# Fitting a nanobody to a molybdenum-binding protein from Campylobacterales

A binder at this site has to cover scattered nonpolar patches while finding partners for the charged groups between them. The surface, on a molybdenum-binding protein from Campylobacterales, is mostly helix and loop, with several carboxylates and a few arginines. The structures and outcomes described here are computed, and remain unverified by experiment.

The target, possibly one domain of the protein: MANQAEIIKQYLNENGKINCLDGFKLARKLNIDPGEIAELTKKYGIKIDNCELGVFGDNDFGERRDDIYEKLSLKADNEKKLECSVAWEVAQEFSLKKVGSTTKKSDIEVIYCQLGCFRRRIHHGSKS

The starting nanobody: EVQLVESGGGLVQAGGSLRLSCVASGIDISYRSFAWYRQPPGNERDWVATIMPPPAYYADSVKGRFTVSRDNAKNTLYLQMNSLEPEDTATYYCWDSRNKIWGQGTLVTVSS

Predicted starting complex, target first:
Amino acid sequence: MANQAEIIKQYLNENGKINCLDGFKLARKLNIDPGEIAELTKKYGIKIDNCELGVFGDNDFGERRDDIYEKLSLKADNEKKLECSVAWEVAQEFSLKKVGSTTKKSDIEVIYCQLGCFRRRIHHGSKS
Amino acid sequence: EVQLVESGGGLVQAGGSLRLSCVASGIDISYRSFAWYRQPPGNERDWVATIMPPPAYYADSVKGRFTVSRDNAKNTLYLQMNSLEPEDTATYYCWDSRNKIWGQGTLVTVSS
């Protein structure tokens, strides 16, 4: 795998991380399963940044839309958990920015990052 | 218990087509990501395709020839393989990265 590190470096943002959307471009460039990107970049000490759905990073999000929230809620489970990929499916009807603005400003918990950055949030344990 | 069972492999002549199936049990495949990998004889597993709602992603070597799809009513994933070449000979696996589960594989042999 000559130059894998050099290819990865081409996708770094100004903070030395790889933006979520660029993680998908990197997977295409490397011809690998996008679900393995976060594990790969972690081996190089590089984190994914600026989640399009607002789980982490500093993307500039707009206002929540109630019609989008209703559609997302119908697809979420009874604990308001929603897989990243399902939110992206809803974004086909609207846009990723509008869906991300809605998830960021709602009670919906995004789980199972498509790039592998996170699976689910862990609740705090009980105090003894 | 989550299980993935592939089927549909066999012997086919070059230029032919096959449809592989991956039947899931213990999980609902709707709105979930799954992948196909293949392992050529004497080689490591290679990524073939990933289906995510809504996009699908393909390795360069199979683009335009292979198509992933799903049938939610049958809880089944498909890999449609067209224009098969001898280099496509491999054991094909479906993969659930969420549960870290591989299927047992189905052998595809492409002869000249």

Numbering is sequential along each chain, with no antibody scheme applied. Initially, the nanobody's Y37 and T50 hydrogen-bond to target D33, and its W47 lies across target residues 31 to 34. Its R98 forms a salt bridge with target E83. Every substitution is in the binder, and each round is compared with the baseline, the best design so far.

## Round 1: Y31→H + Y57→W

Y31 in CDR1 rests against target V86, and Y57 in CDR2 against target F24 and P34. The variant is predicted to bind more strongly and becomes the baseline. H31 keeps the V86 contact and adds hydrogen bonds to target E89 and, through backbone, S85. The larger ring of W57 also reaches target R28. Either gain could be responsible.

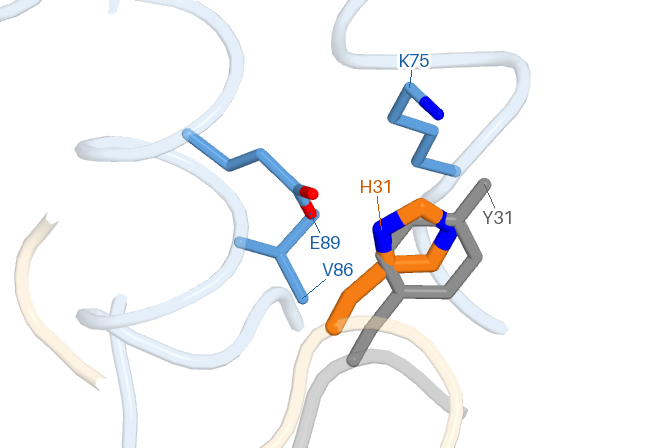
Y31→H beside target K75, V86 and E89, with the old side chain gray, the new one orange and target residues blue. Each close-up shows one of several predicted models, with close polar atoms joined by dashes; the text counts only contacts that most of the models share.

## Round 2: S33→A

S33 in CDR1 only grazes target S85. Predicted binding goes down, so serine stays. Alanine makes no steady contact, but so little is lost that the contacts do not explain the drop.

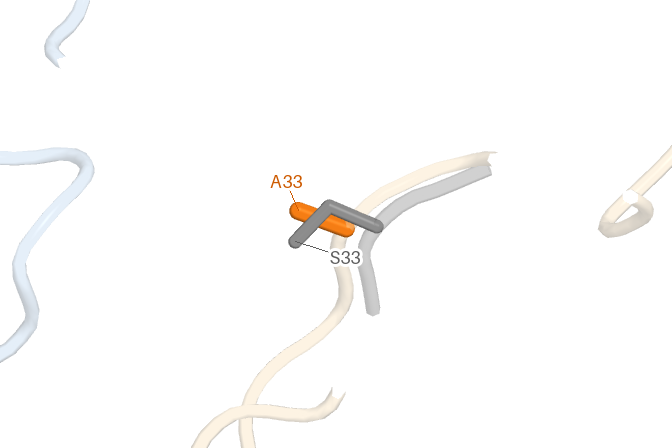
S33→A, with no target residue near enough to draw.

## Round 3: S97→V + R98→H

In CDR3, S97 brushes target R119, while R98 lies against target Y112 and pairs with E83. These substitutions sharply reduce predicted affinity and are dropped. The model finds no convincing docking arrangement. Histidine is shorter than arginine and mostly neutral, so a lost salt bridge is plausible, though valine may contribute.

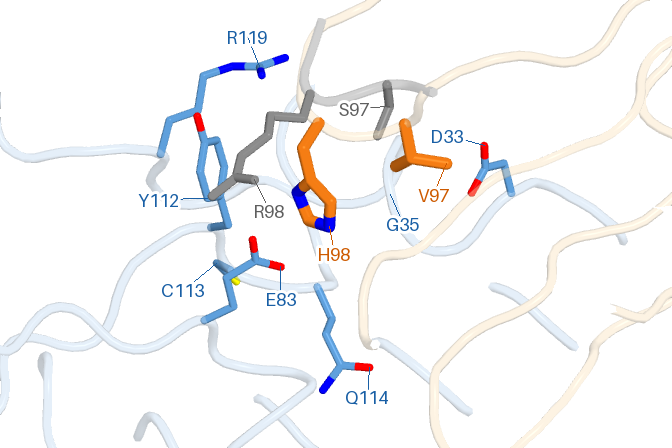
R98→H and S97→V with target D33, G35, E83, Y112, C113, Q114 and R119.

## Round 4: H31→S + S97→Y

H31 engages target S85, V86 and E89, and S97 sits at the edge of target R119. The modelled interface binds far worse, and the baseline stands. With no reliable complex to inspect, the cause is open: tyrosine may be too bulky at 97, but the two effects cannot be separated here.

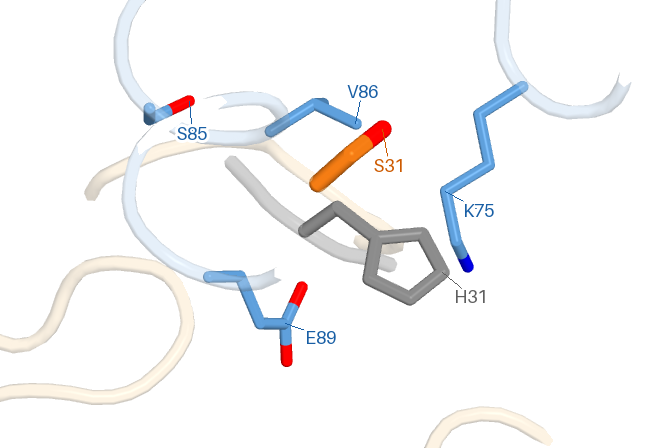
H31→S, laid onto the earlier design's pose, with target K75, S85, V86 and E89.

## Round 5: H31→F + A35→V + P54→F

H31 hydrogen-bonds to target E89, A35 in CDR1 lightly touches target D33, and P54 in CDR2 meets target Q92. This binder is predicted to bind much more weakly and is discarded. Its placement is uncertain. All three substitutions add nonpolar bulk near polar groups, and phenylalanine cannot replace histidine's side-chain hydrogen bond, but none is isolated.

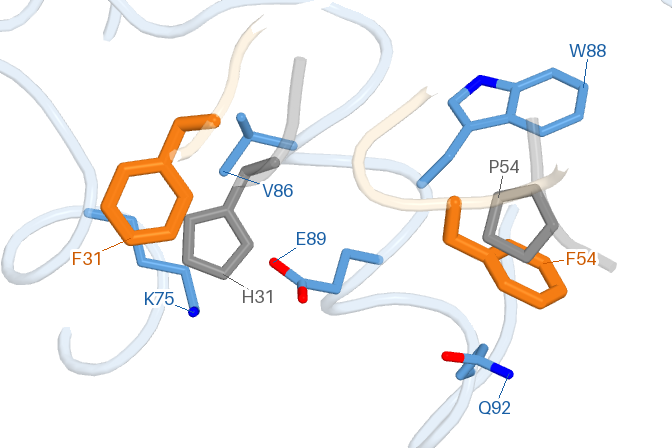
H31→F and P54→F with target K75, V86, W88, E89 and Q92.

## Round 6: P55→G

P55 in CDR2 has no steady contact with the target. Computed binding is essentially flat, and proline is kept. Glycine makes no contact either, and neighboring P54 leaves target Q92, which suggests that this contact matters little.

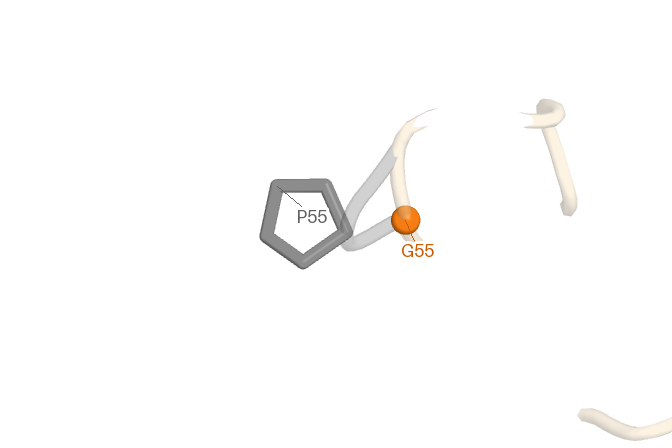
P55→G, with no target residue within drawing range.

## Round 7: T50→P + Y58→N + K100→T

In CDR2, T50 hydrogen-bonds to target D33 and touches P34, while Y58 skims target N31. K100 in CDR3 sits near the like charge of target R119. The combination greatly lowers predicted affinity and is not carried forward. No dependable pose emerges. Proline removes the hydroxyl serving D33 and may distort the strand, making it a suspect, though an unproven one.

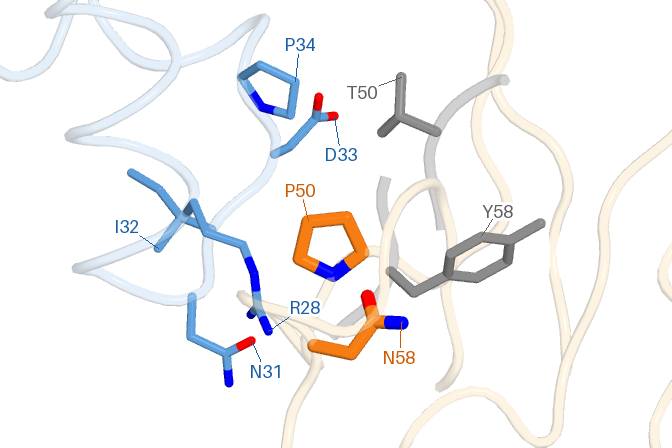
T50→P and Y58→N, laid onto the earlier design's pose, with target R28, N31, I32, D33 and P34.

## Round 8: H31→S + A56→T + K100→R

H31 contacts target S85, V86 and E89, A56 in CDR2 has no regular partner, and K100 lies near target R119. The modelled interface binds far better, and this variant becomes the baseline.

S31 preserves all of histidine's contacts, which points toward S97→Y as the problem in round 4. T56 stays clear of the target. R100 forms salt bridges with target E36 and E39, though it remains near R119. Elsewhere, binder R32 pairs with target E83 and binder S33 hydrogen-bonds to target Q114, while binder R98 approaches the like charge of target R120. A better overall fit to the acidic groups may explain the gain, but no single substitution can claim it.

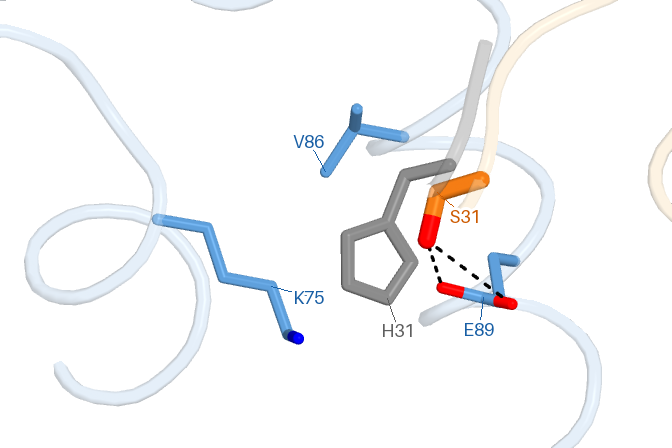
H31→S with target K75, V86 and E89.

## Round 9: S33→P

S33 now donates or accepts a hydrogen bond with target Q114. The proline variant is predicted to bind more strongly and takes over as the baseline. P33 gives up that bond and only brushes target S85, so contacts do not account for the improvement. Proline may hold CDR1 in a useful shape, a constraint alanine could not supply in round 2.

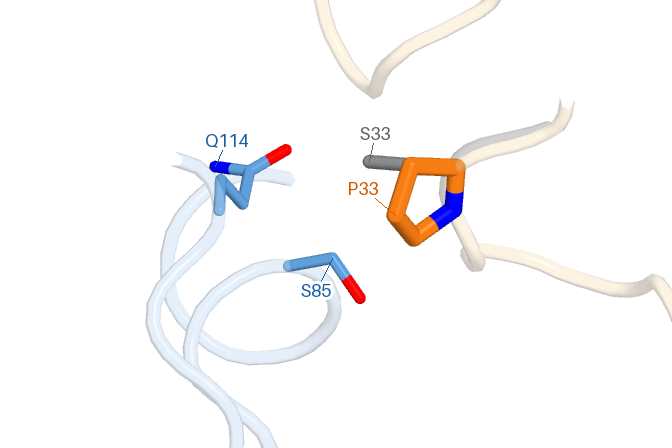
S33→P with target S85 and Q114.

## Round 10: R32→P

R32 in CDR1 lies against target E83 and forms a salt bridge with it. Predicted binding falls steeply, so arginine remains. P32 makes a backbone hydrogen bond to target S85, but binder S31 loses its hold on S85, V86 and E89. New contacts from binder P53 to target W88 and binder R70 to target E89 do not compensate. The substitution probably costs both a charge pair and the loop's shape.

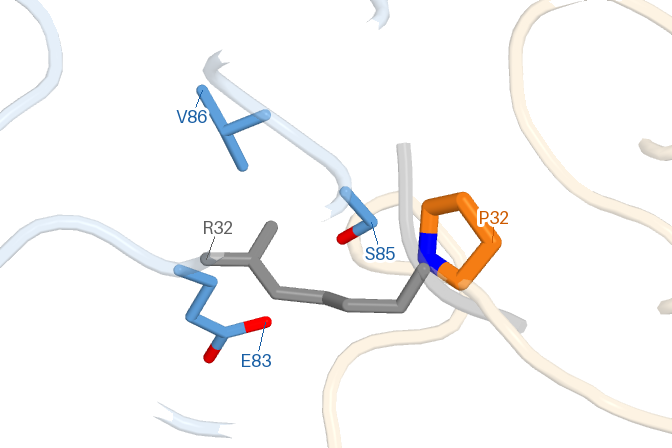
R32→P with target E83, S85 and V86.

## Round 11: S31→G + S97→H

S31 engages target S85, V86 and E89, and S97 has a backbone hydrogen bond to target R119. The pair is roughly neutral for predicted affinity and is not adopted. G31 retains only the backbone bond to S85, while H97 hydrogen-bonds to target D33 and touches G35. A loss and a gain may cancel. Position 97 evidently can take a ring, so size alone is an incomplete explanation for round 4.

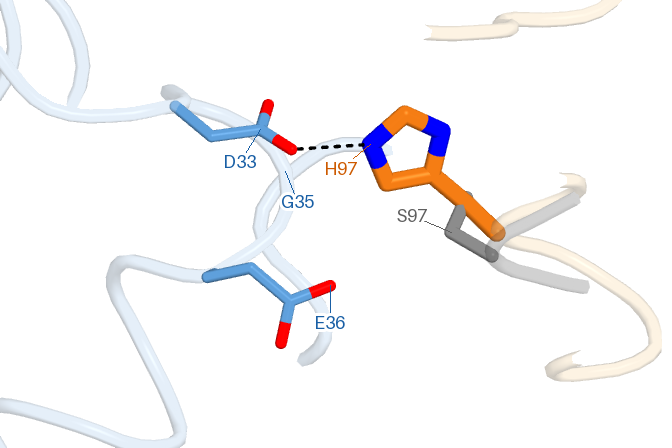
S97→H with target D33, G35 and E36.

## Round 12: R32→Y + A35→K + T50→K

R32 pairs with target E83, while A35 grazes target D33 and T50 hydrogen-bonds to it. The modelled interface binds far worse, leaving the baseline unchanged. The variant has no credible docked position. Lysines might seem suited to an aspartate, but two long side chains could crowd it, and tyrosine forfeits the E83 salt bridge.

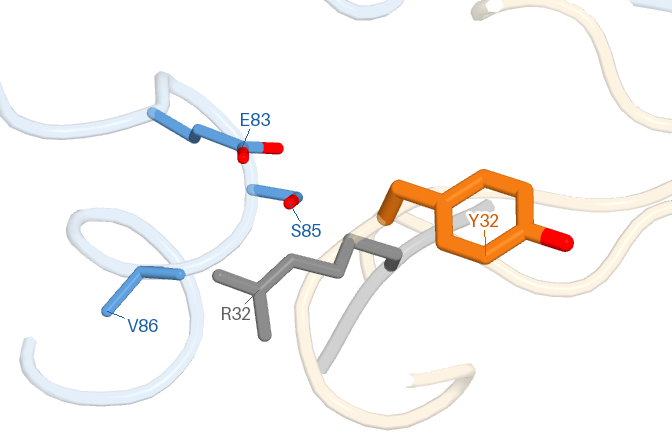
R32→Y, laid onto the earlier design's pose, with target E83, S85 and V86.

## Round 13: T50→S + R100→L

T50 contacts target D33 and P34, and R100 pairs with target E36 while lying against R119. This binder is predicted to bind more weakly and is set aside. S50 keeps the D33 hydrogen bond, but both it and binder W47 lose P34. L100 touches R119 without a salt bridge to E36. The missing methyl group, the missing charge or both could be at fault.

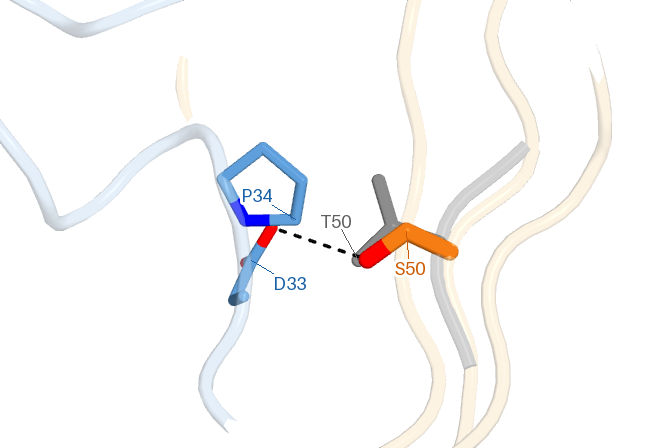
T50→S with target D33 and P34.

## Round 14: P54→T + W57→P

P54 touches target Q92, and W57 covers target F24 and P34. Computed binding stays about level, and the baseline is retained. P57 keeps only P34, while T54 meets target W88. Binder P53 gains W88 and a backbone bond to Q92, as binder T50 loses P34 and S97 loses its bond to R119. CDR2 seems able to trade one set of contacts for another.

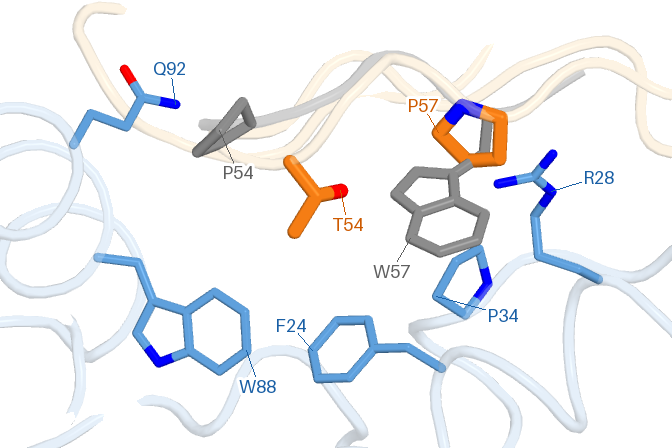
W57→P and P54→T with target F24, R28, P34, W88 and Q92.

## Round 15: M52→A

M52 in CDR2 spans target P34 and Q114. The substitution reduces predicted affinity, so methionine stays. Alanine scarcely reaches Q114, and binder W47 and T50 also lose P34. The long, flexible side chain probably fills space and helps seat its neighbors.

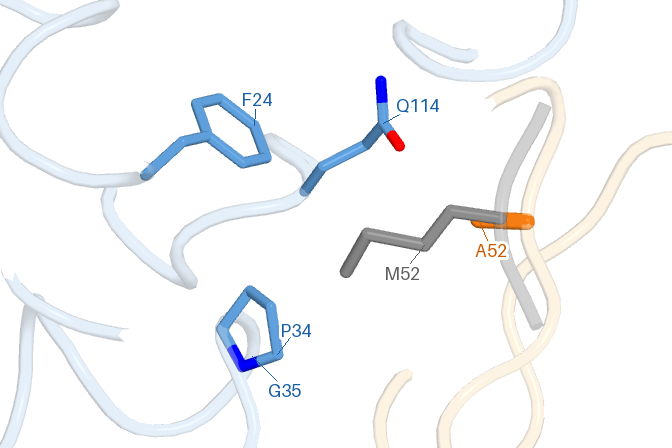
M52→A with target F24, P34, G35 and Q114.

## Round 16: R98→F

R98 pairs with target E83, lies against Y112 and makes a backbone bond to R119. The modelled interface binds worse, and arginine is kept. F98 preserves the Y112 and R119 contacts but loses E83. Binder P33 settles against target S85, while binder S31 leaves V86. As suspected in round 3, a ring seems unable to replace the positive charge.

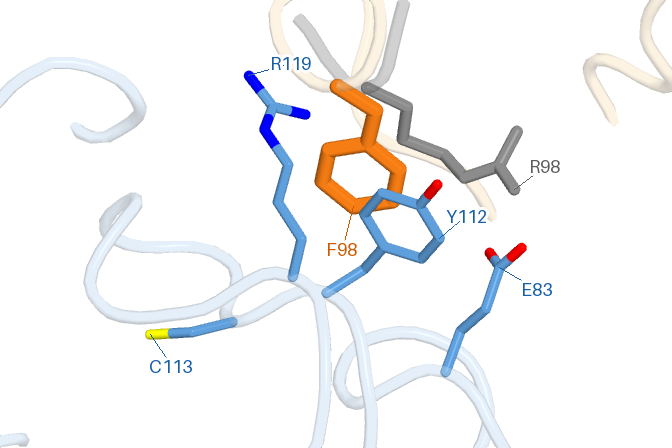
R98→F with target E83, Y112, C113 and R119.

## Round 17: R100→K

R100 forms a salt bridge with target E36 and rests against R119. The lysine variant is predicted to bind about as strongly, and the baseline holds. K100 only skims target E39 and R119, and binder R98 loses some packing against E83. The E36 salt bridge thus appears dispensable, which cautions against crediting arginine alone for round 8.

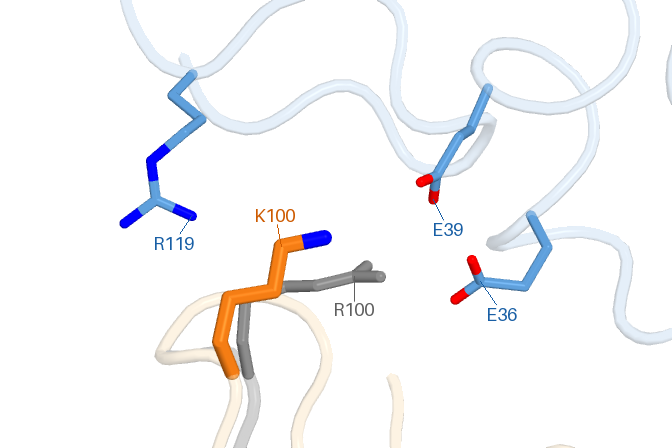
R100→K with target E36, E39 and R119.

## The resulting design

The best design is the round 9 variant, carrying Y31→S + S33→P + A56→T + Y57→W + K100→R. It has a confidently modelled interface and is predicted to bind far better than the starting nanobody.

Its sequence: EVQLVESGGGLVQAGGSLRLSCVASGIDISSRPFAWYRQPPGNERDWVATIMPPPTWYADSVKGRFTVSRDNAKNTLYLQMNSLEPEDTATYYCWDSRNRIWGQGTLVTVSS

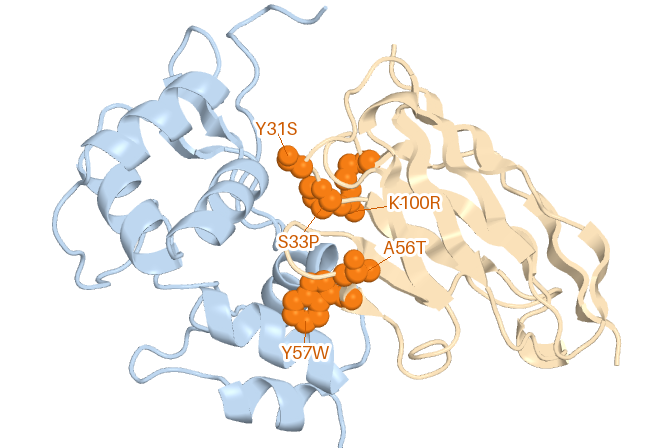
The final complex, with the target pale blue, the binder pale orange and side chains that differ from the start as orange spheres.

## What this target wants

The predictions favor arginines at binder positions 32 and 98, both facing target E83. Around target D33 and P34, they favor T50 for its hydroxyl and methyl groups and M52 for its reach, alongside Y37 and W47, which were never varied. In CDR1, proline is preferred at 33, and a small polar residue at 31 suits target S85, V86 and E89.

There appears to be more freedom at binder positions 54, 55 and 57. Position 100 accepts arginine or lysine, and 97 accepts serine or, in the one combination tried, histidine.

The predictions argue against proline at 32, alanine at 33 or 52, and loss of the charge at 98. Valine or tyrosine at 97, and longer side chains at 35 or 50, also look risky, though each was tested only alongside other substitutions.